# Side-chain requirements of a nanobody against a DUF6916 family protein

A binding site made largely of β-strands poses a mixed chemical problem. Its nonpolar side chains offer surface to bury, but they lie among charged residues and backbone groups that are costly to strip of water unless they find new partners. Here a nanobody (VHH) is directed at such a site on a DUF6916 family protein from *Paenibacillus barengoltzii*. All structures and binding outcomes below are predictions from modeled interfaces, not measurements.

The target sequence, possibly one domain of the protein: MSKQWGYTTAREWIGDSVLVHPEGEEALSLRLVKVIDKGAAGPYEQFSLLFSGAVDRFLRQGLYRVEHPSVGSALWMLVPVGQDEDGYVYEAAFSISKTAESSKREEKRV

The starting nanobody: QVQLQESGGGLVQPGGSLRLSCAASGTTYRNFPMGWYRQAPGKERELVASISFLGITDYAESVEGRFTISRDNVKNTLYLQMNSLKPEDTAMYYCRDEILDSWGQGTQVTVSS

Backbone model:
């Protein structure tokens, strides 16, 4: 069952890993290292998750199935954006209705 | 936290050249996408040039062929080479880290006879 989540909830996951399932390849664990507030676009909050991977596995930009206990199973666009000392860094960018996460929970379903 | 410092602006005649620099400090990330933006008085800030993780560059139509973005990973510095400058290039120029959403303070470029 998919869970509702957003910027505030994602910050609690820093240090956790997600499991990514590339088609035709072994699963890859990516560790959440940063959550970046990208501001608002009208009724939408925008933020990015940065994941640290491994130096010996590279994921091309694409849509991947990811798993995490708090997210469930979802399809995320992952974009390689740089490197840190542990390997490649990937961005997953989100734009979520502000009322879906923070206000009267069921009032504005989008 | 990343800090970005622009330099190299100034007053130049039409047809002249300038090279802007943006020094980055306070970060352990490398090769993040970066951009140069500009804002003329009374106008919205606009993207001028960008460079991706893989080094792919893109330019606003108004500057293509005249401006070149590049970076030096050893010096951790982003550059904007501006040739054939025109009065309409007059603006405050800013560099930005597109992932960390961080901006420099800006450097003024004025193209005037």
């Amino acid at each position: 069952m998919s869970k509702q989540w957003g910027y505030t909830t994602a910050r609690e996951w820093i240090g956790d890993s997600v499991l990514v399932h590339p088609e035709g390849e072994e699963a890859l664990s990516l560790r959440l290292v940063k959550v970046i507030d990208k501001g608002a676009a009208g009724p939408y909050e925008q933020f990015s998750l940065l994941f640290s991977g491994a130096v010996d596995r590279f994921l091309r930009q694409g849509l991947y199935r990811v798993e995490h206990p708090s997210v469930g199973s979802a399809l995320w666009m992952l974009v390689p954006v740089g490197q840190d000392e542990d390997g490649y860094v990937y961005e997953a960018a989100f734009s979520i209705s502000k009322t879906a996460e923070s206000s009267k929970r069921e009032e504005k379903r989008v | 936290q990343v800090q970005l410092q622009e330099s190299g602006g100034g007053l130049v005649q039409p047809g002249g050249s300038l090279r802007l620099s943006c020094a980055a400090s306070g970060t352990t990330y490398r090769n993040f996408p970066m951009g140069w933006y500009r804002q003329a008085p009374g106008k919205e800030r606009e993207l001028v040039a960008s460079i991706s993780f893989l080094g792919i560059t893109d330019y606003a139509e108004s500057v293509e062929g005249r401006f070149t973005i590049s970076r030096d990973n050893v010096k951790n510095t982003l550059y904007l080479q501006m040739n054939s400058l025109k009065p309409e290039d007059t603006a405050m120029y800013y560099c930005r880290d597109e992932i960390l959403d961080s901006w420099g303070q800006g450097t003024q470029v004025t193209v005037s006879s």

Residues are numbered sequentially along each chain, not by an antibody scheme. Initially, the binder's CDR1 and CDR2 lie mainly against the target stretch from P80 to V89, while CDR3 reaches target K34, K38, L50 and V81. Every mutation is made in the binder, on the current lead, which at first is the starting design.

## P33W/D101W

P33 in CDR1 rests on target V81, and D101 in CDR3 lies against target K38. Replacing both with tryptophan is predicted to be strongly deleterious, and the pair is dropped. No reliable bound arrangement emerges. The bulky indoles may not fit, although neither can be blamed individually.

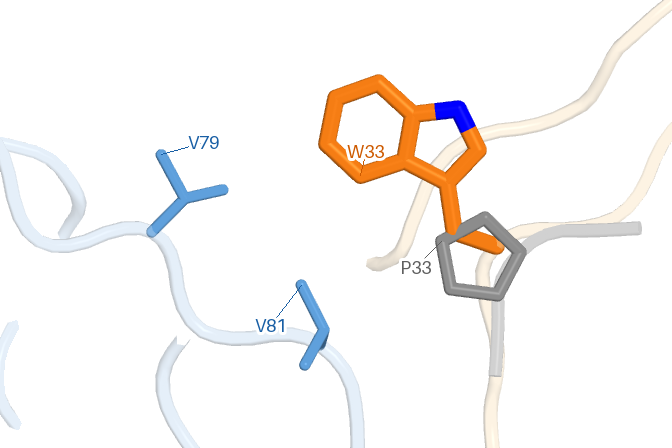
P33W near target V79 and V81, with the old side chain gray, the new one orange and target residues blue, as in all close-ups. The close-ups each come from a single predicted structure, whose polar contacts are dashed; the text counts only contacts that most of the models share.

## D101A

This mutant trims the aspartate beside target K38 to alanine. Predicted affinity increases, and the mutant becomes the current lead. A101 only grazes target D37 and K38. The aspartate had made no evident salt bridge, so removing it may spare a desolvation cost or relieve repulsion from target D37.

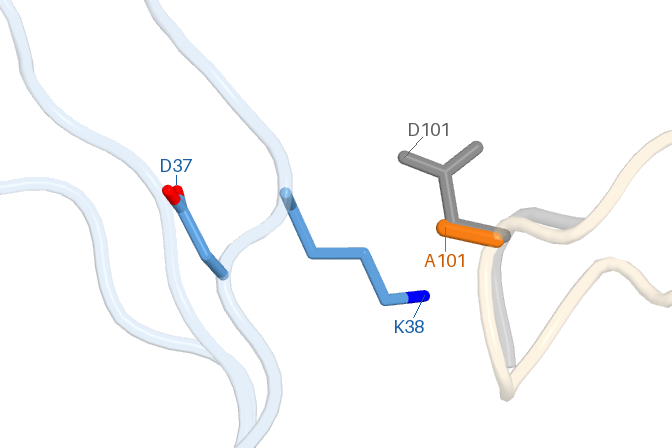
D101A with target D37 and K38.

## N31T

N31 in CDR1 hydrogen-bonds to target Q83. Threonine here brings a large predicted loss and is not kept. The complex can no longer be modeled with confidence. Threonine is shorter and β-branched, so it could disturb either the hydrogen bond or the shape of the loop.

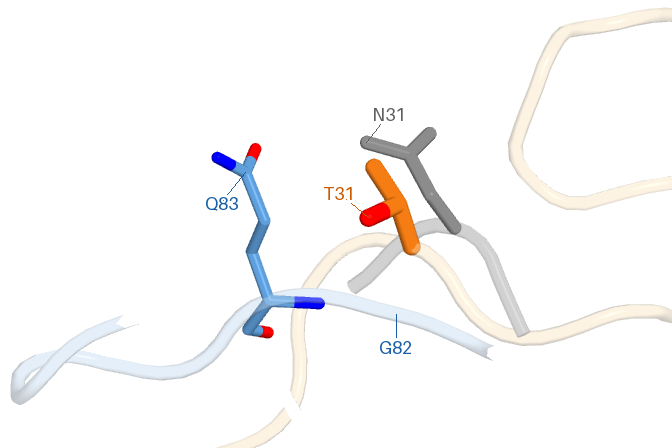
N31T with target G82 and Q83.

## R30T

R30 in CDR1 forms a backbone-to-backbone hydrogen bond with target Q83. Predicted affinity is lower with threonine, so arginine stays. The bond survives, but binder F53 loses its contact with target Q83. This suggests that the side chain at position 30 influences how neighboring loops sit, even though its own bond uses the main chain.

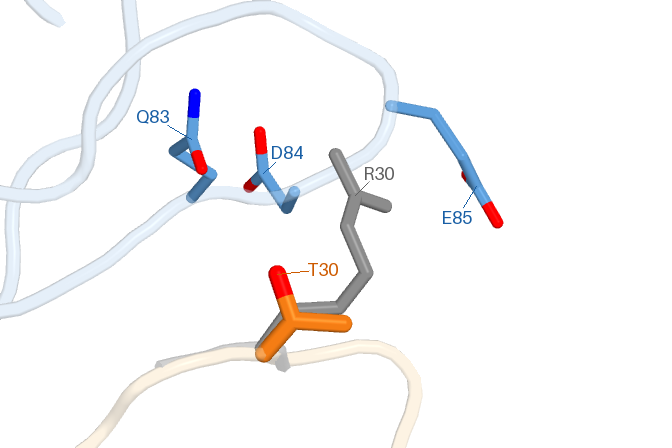
R30T with target Q83, D84 and E85.

## R30S/F32H

Serine replaces R30, the backbone partner of target Q83, and histidine replaces F32, which packs against target L50, V81, G82 and V89. The calculation strongly disfavors the pair, leaving the lead unchanged. No dependable pose is found. A polar imidazole plausibly suits this nonpolar patch poorly, but the serine may also contribute.

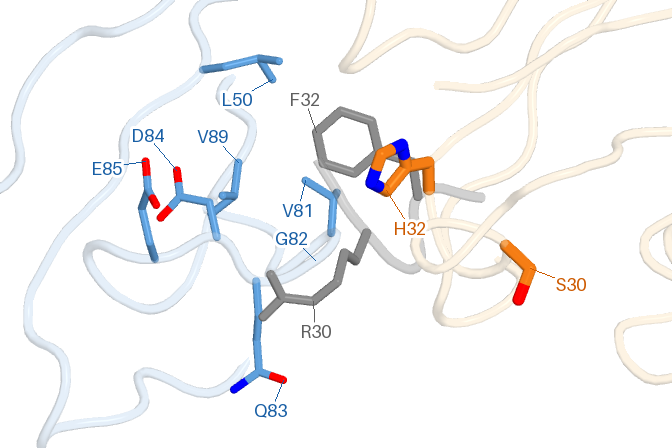
R30S/F32H with target L50, V81, G82, Q83, D84, E85 and V89.

## Y29K/I99F

In the current lead, Y29 of CDR1 contacts target K34, D84 and V89. I99 of CDR3 packs on target L50 and V81 and makes a backbone hydrogen bond to target K38. With lysine and phenylalanine in their places, predicted affinity falls steeply, and both are discarded. The binding mode becomes uncertain. Lysine gives up an aromatic face and brings positive charge near target K34, while phenylalanine may crowd the isoleucine's space; either could be responsible.

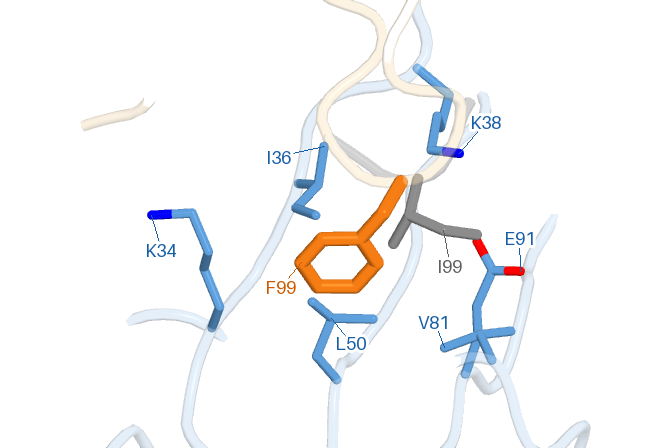
I99F, laid onto the earlier design's pose, with target K34, I36, K38, L50, V81 and E91.

## N31G

Glycine removes the side chain of N31, the residue hydrogen-bonded to target Q83. The mutation is predicted to be beneficial and joins D101A in the lead. G31 merely brushes target V81 and G82, so the hydrogen bond appears dispensable. Glycine and asparagine both adopt backbone angles that threonine resists, and the loop may need such a turn here.

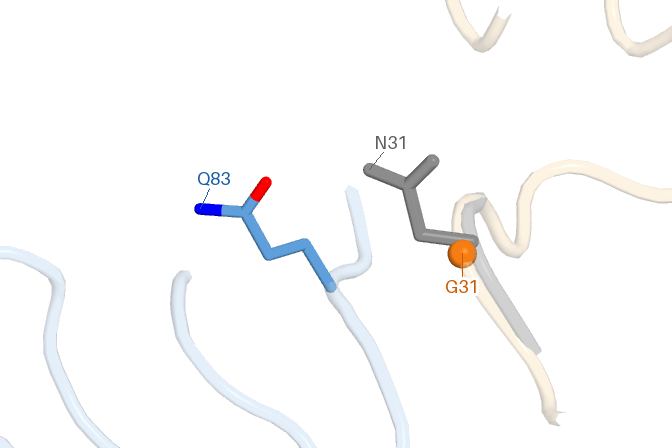
N31G with target Q83.

## F32Y

Tyrosine adds a hydroxyl to the ring that covers target L50, V81, G82 and V89. The result is a large predicted loss, and F32 is retained. The model offers no trustworthy placement of the binder. The patch probably has neither room nor a hydrogen-bonding partner for a buried hydroxyl.

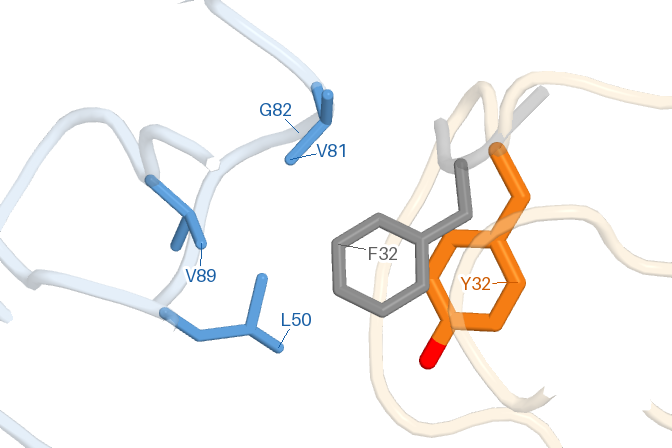
F32Y with target L50, V81, G82 and V89.

## R30L/E98S

Both original residues make backbone hydrogen bonds, R30 to target Q83 and E98, in CDR3, to target K38. Their replacement by leucine and serine is heavily disfavored by the calculation and is set aside. No convincing complex forms. Both new residues could in principle make the same bonds, so the contacts do not explain the loss.

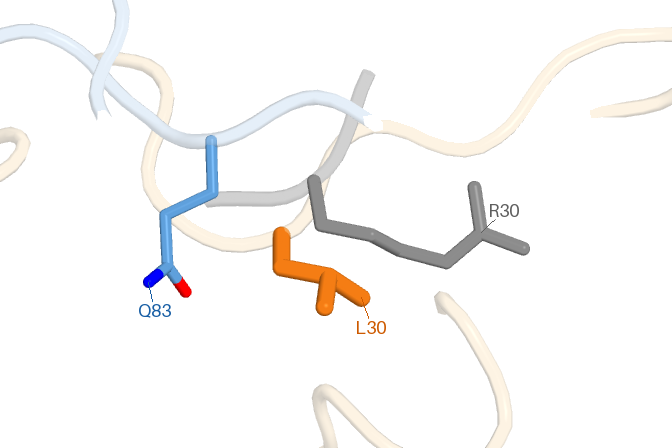
R30L, laid onto the earlier design's pose, with target Q83.

## G31S

Serine restores a small side chain where G31 skims target V81 and G82. Predicted affinity is much lower, and glycine remains. S31 touches the same residues just as lightly, but binder F53 loses contact with target Q83. Since the larger asparagine was tolerated, size alone is an unlikely cause. A backbone conformation that is easy for glycine and asparagine, but harder for serine and threonine, would fit these results.

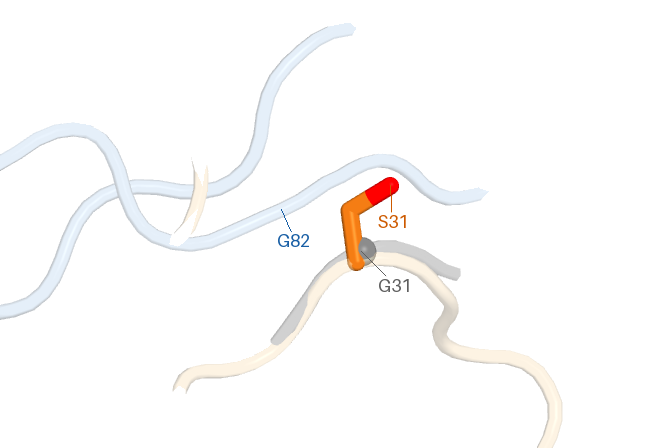
G31S with target G82.

## G31F/F53L

Phenylalanine replaces G31, beside target V81 and G82, while leucine replaces F53 of CDR2, which spreads over target P80, V81, G82, Q83 and Y88. Predicted affinity decreases sharply, and the lead stands. The binder cannot be placed reliably. Strain in CDR1 and the loss of a broad aromatic face in CDR2 are both plausible, and this mutant cannot separate them.

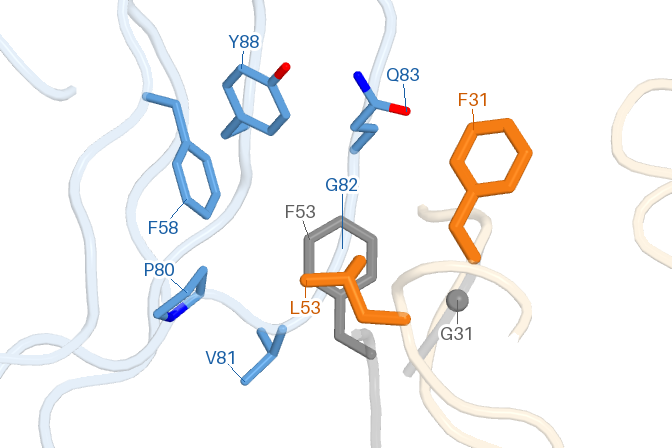
G31F/F53L with target F58, P80, V81, G82, Q83 and Y88.

## F53Q/L100D

Polar residues replace F53, which covers target P80 through Q83 and Y88, and L100 of CDR3, which leans on target K34. The combination is predicted to be highly deleterious and is not adopted. Its pose is unresolved. Aspartate might pair with the lysine, but any such benefit seems outweighed by lost nonpolar packing at one or both positions.

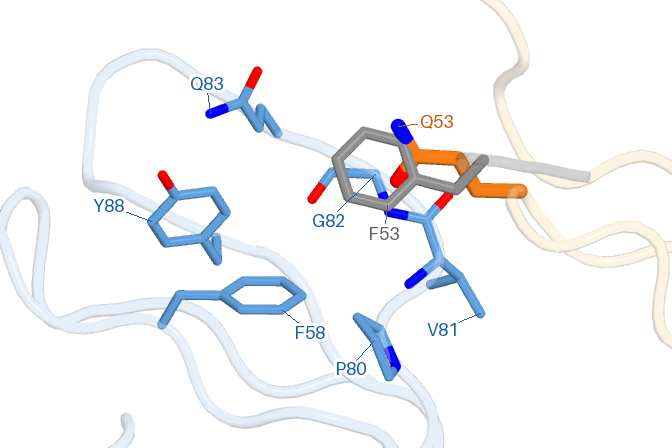
F53Q with target F58, P80, V81, G82, Q83 and Y88.

## T28G/S52D

T28 in CDR1 makes only glancing contact with target Q83, D84 and E85, and S52 in CDR2 has no persistent target contact. Glycine and aspartate together give a predicted gain, and both are carried forward. G28 keeps the same faint contacts and D52 makes no steady ones, so the interface offers no direct explanation. An effect on loop conformation is possible, but neither mutation can be credited alone.

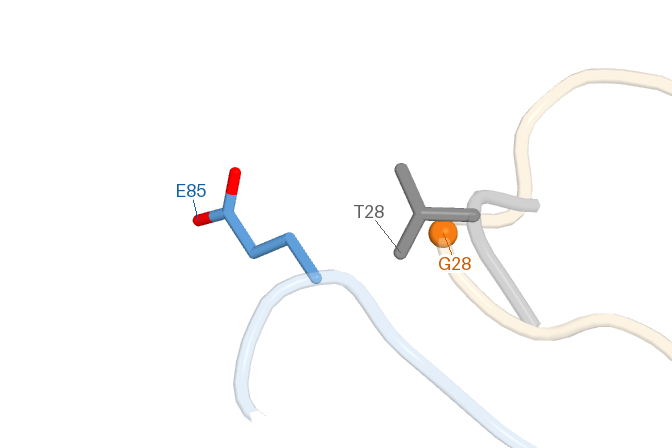
T28G with target E85.

## F32L

Leucine puts a smaller aliphatic group in place of the ring lying on target L50, V81, G82 and V89. The calculation strongly disfavors it, and phenylalanine stays. L32 packs only on target V81. Hydrophobicity alone thus appears insufficient: taken with the tyrosine result, this points to a need for a ring that spans the patch without adding a polar group.

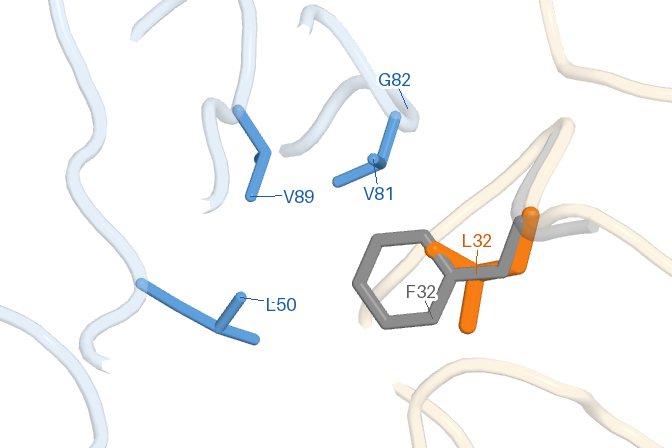
F32L with target L50, V81, G82 and V89.

## R30K/I99Q

Lysine preserves the charge of R30, which pairs with the backbone of target Q83. Glutamine replaces I99, which is backbone-bonded to target K38 and packed on target L50 and V81. A large predicted loss follows, and neither is kept. No well-defined complex is obtained. An amide against nonpolar residues is a likely liability, though the lysine is not tested alone.

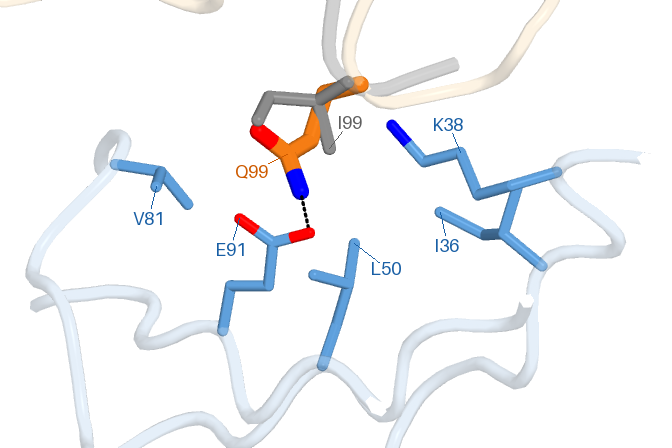
I99Q with target I36, K38, L50, V81 and E91.

## G28N/P33V

Asparagine replaces G28, at the fringe of target Q83, D84 and E85, and valine replaces P33, which sits on target V81. Predicted affinity is far lower, so the lead is unchanged. The bound orientation is again uncertain. Proline may hold CDR1 in shape next to F32, but it is only ever replaced alongside another residue, so its role remains an inference.

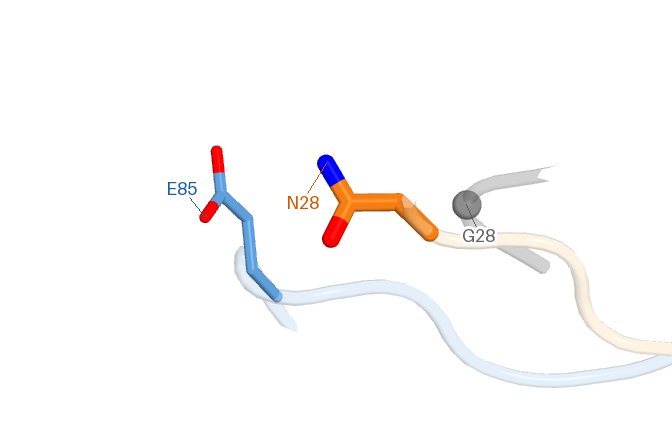
G28N, laid onto the earlier design's pose, with target E85.

## The final design and what the target favors

The best design overall carries T28G/N31G/S52D/D101A. Its interface is modeled with confidence, and its predicted affinity is much higher than that of the starting nanobody.

Final sequence: QVQLQESGGGLVQPGGSLRLSCAASGTGYRGFPMGWYRQAPGKERELVASIDFLGITDYAESVEGRFTISRDNVKNTLYLQMNSLKPEDTAMYYCRDEILASWGQGTQVTVSS

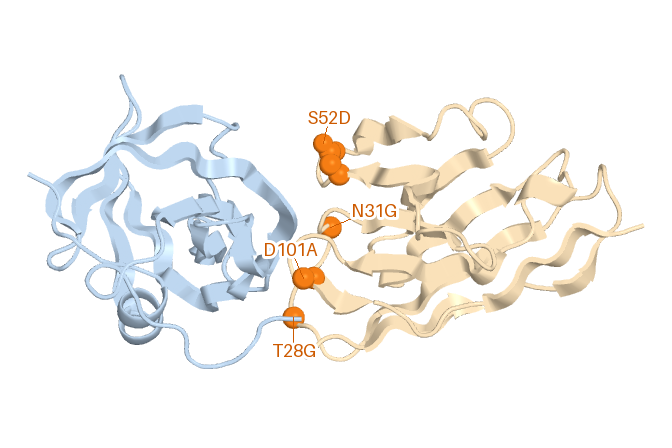
The whole final complex, with the target pale blue, the binder pale orange and the side chains that differ from the start as orange spheres.

The predictions favor a nonpolar core around target V81, formed by binder F32, P33, F53 and I99. The clearest requirement is phenylalanine at position 32, spanning target L50, V81, G82 and V89, where both tyrosine and leucine are strongly disfavored. The case for proline at 33, an aromatic ring at 53 and a branched aliphatic residue at 99 rests on double mutants and is less certain. The same holds for binder Y29 against target D84 and V89, and binder L100 against target K34.

Backbone hydrogen bonds flank this core, from binder R30 to target Q83 and from binder E98 and I99 to target K38. Arginine is preferred to threonine at 30, even though both make the bond.

The predicted gains come from around the core and add no substantial contact: glycine at 31, alanine at 101, and glycine at 28 together with aspartate at 52. The calculations argue against serine or threonine at 31 and, more broadly, against making the core side chains more polar, bulkier or too small to cover their patch.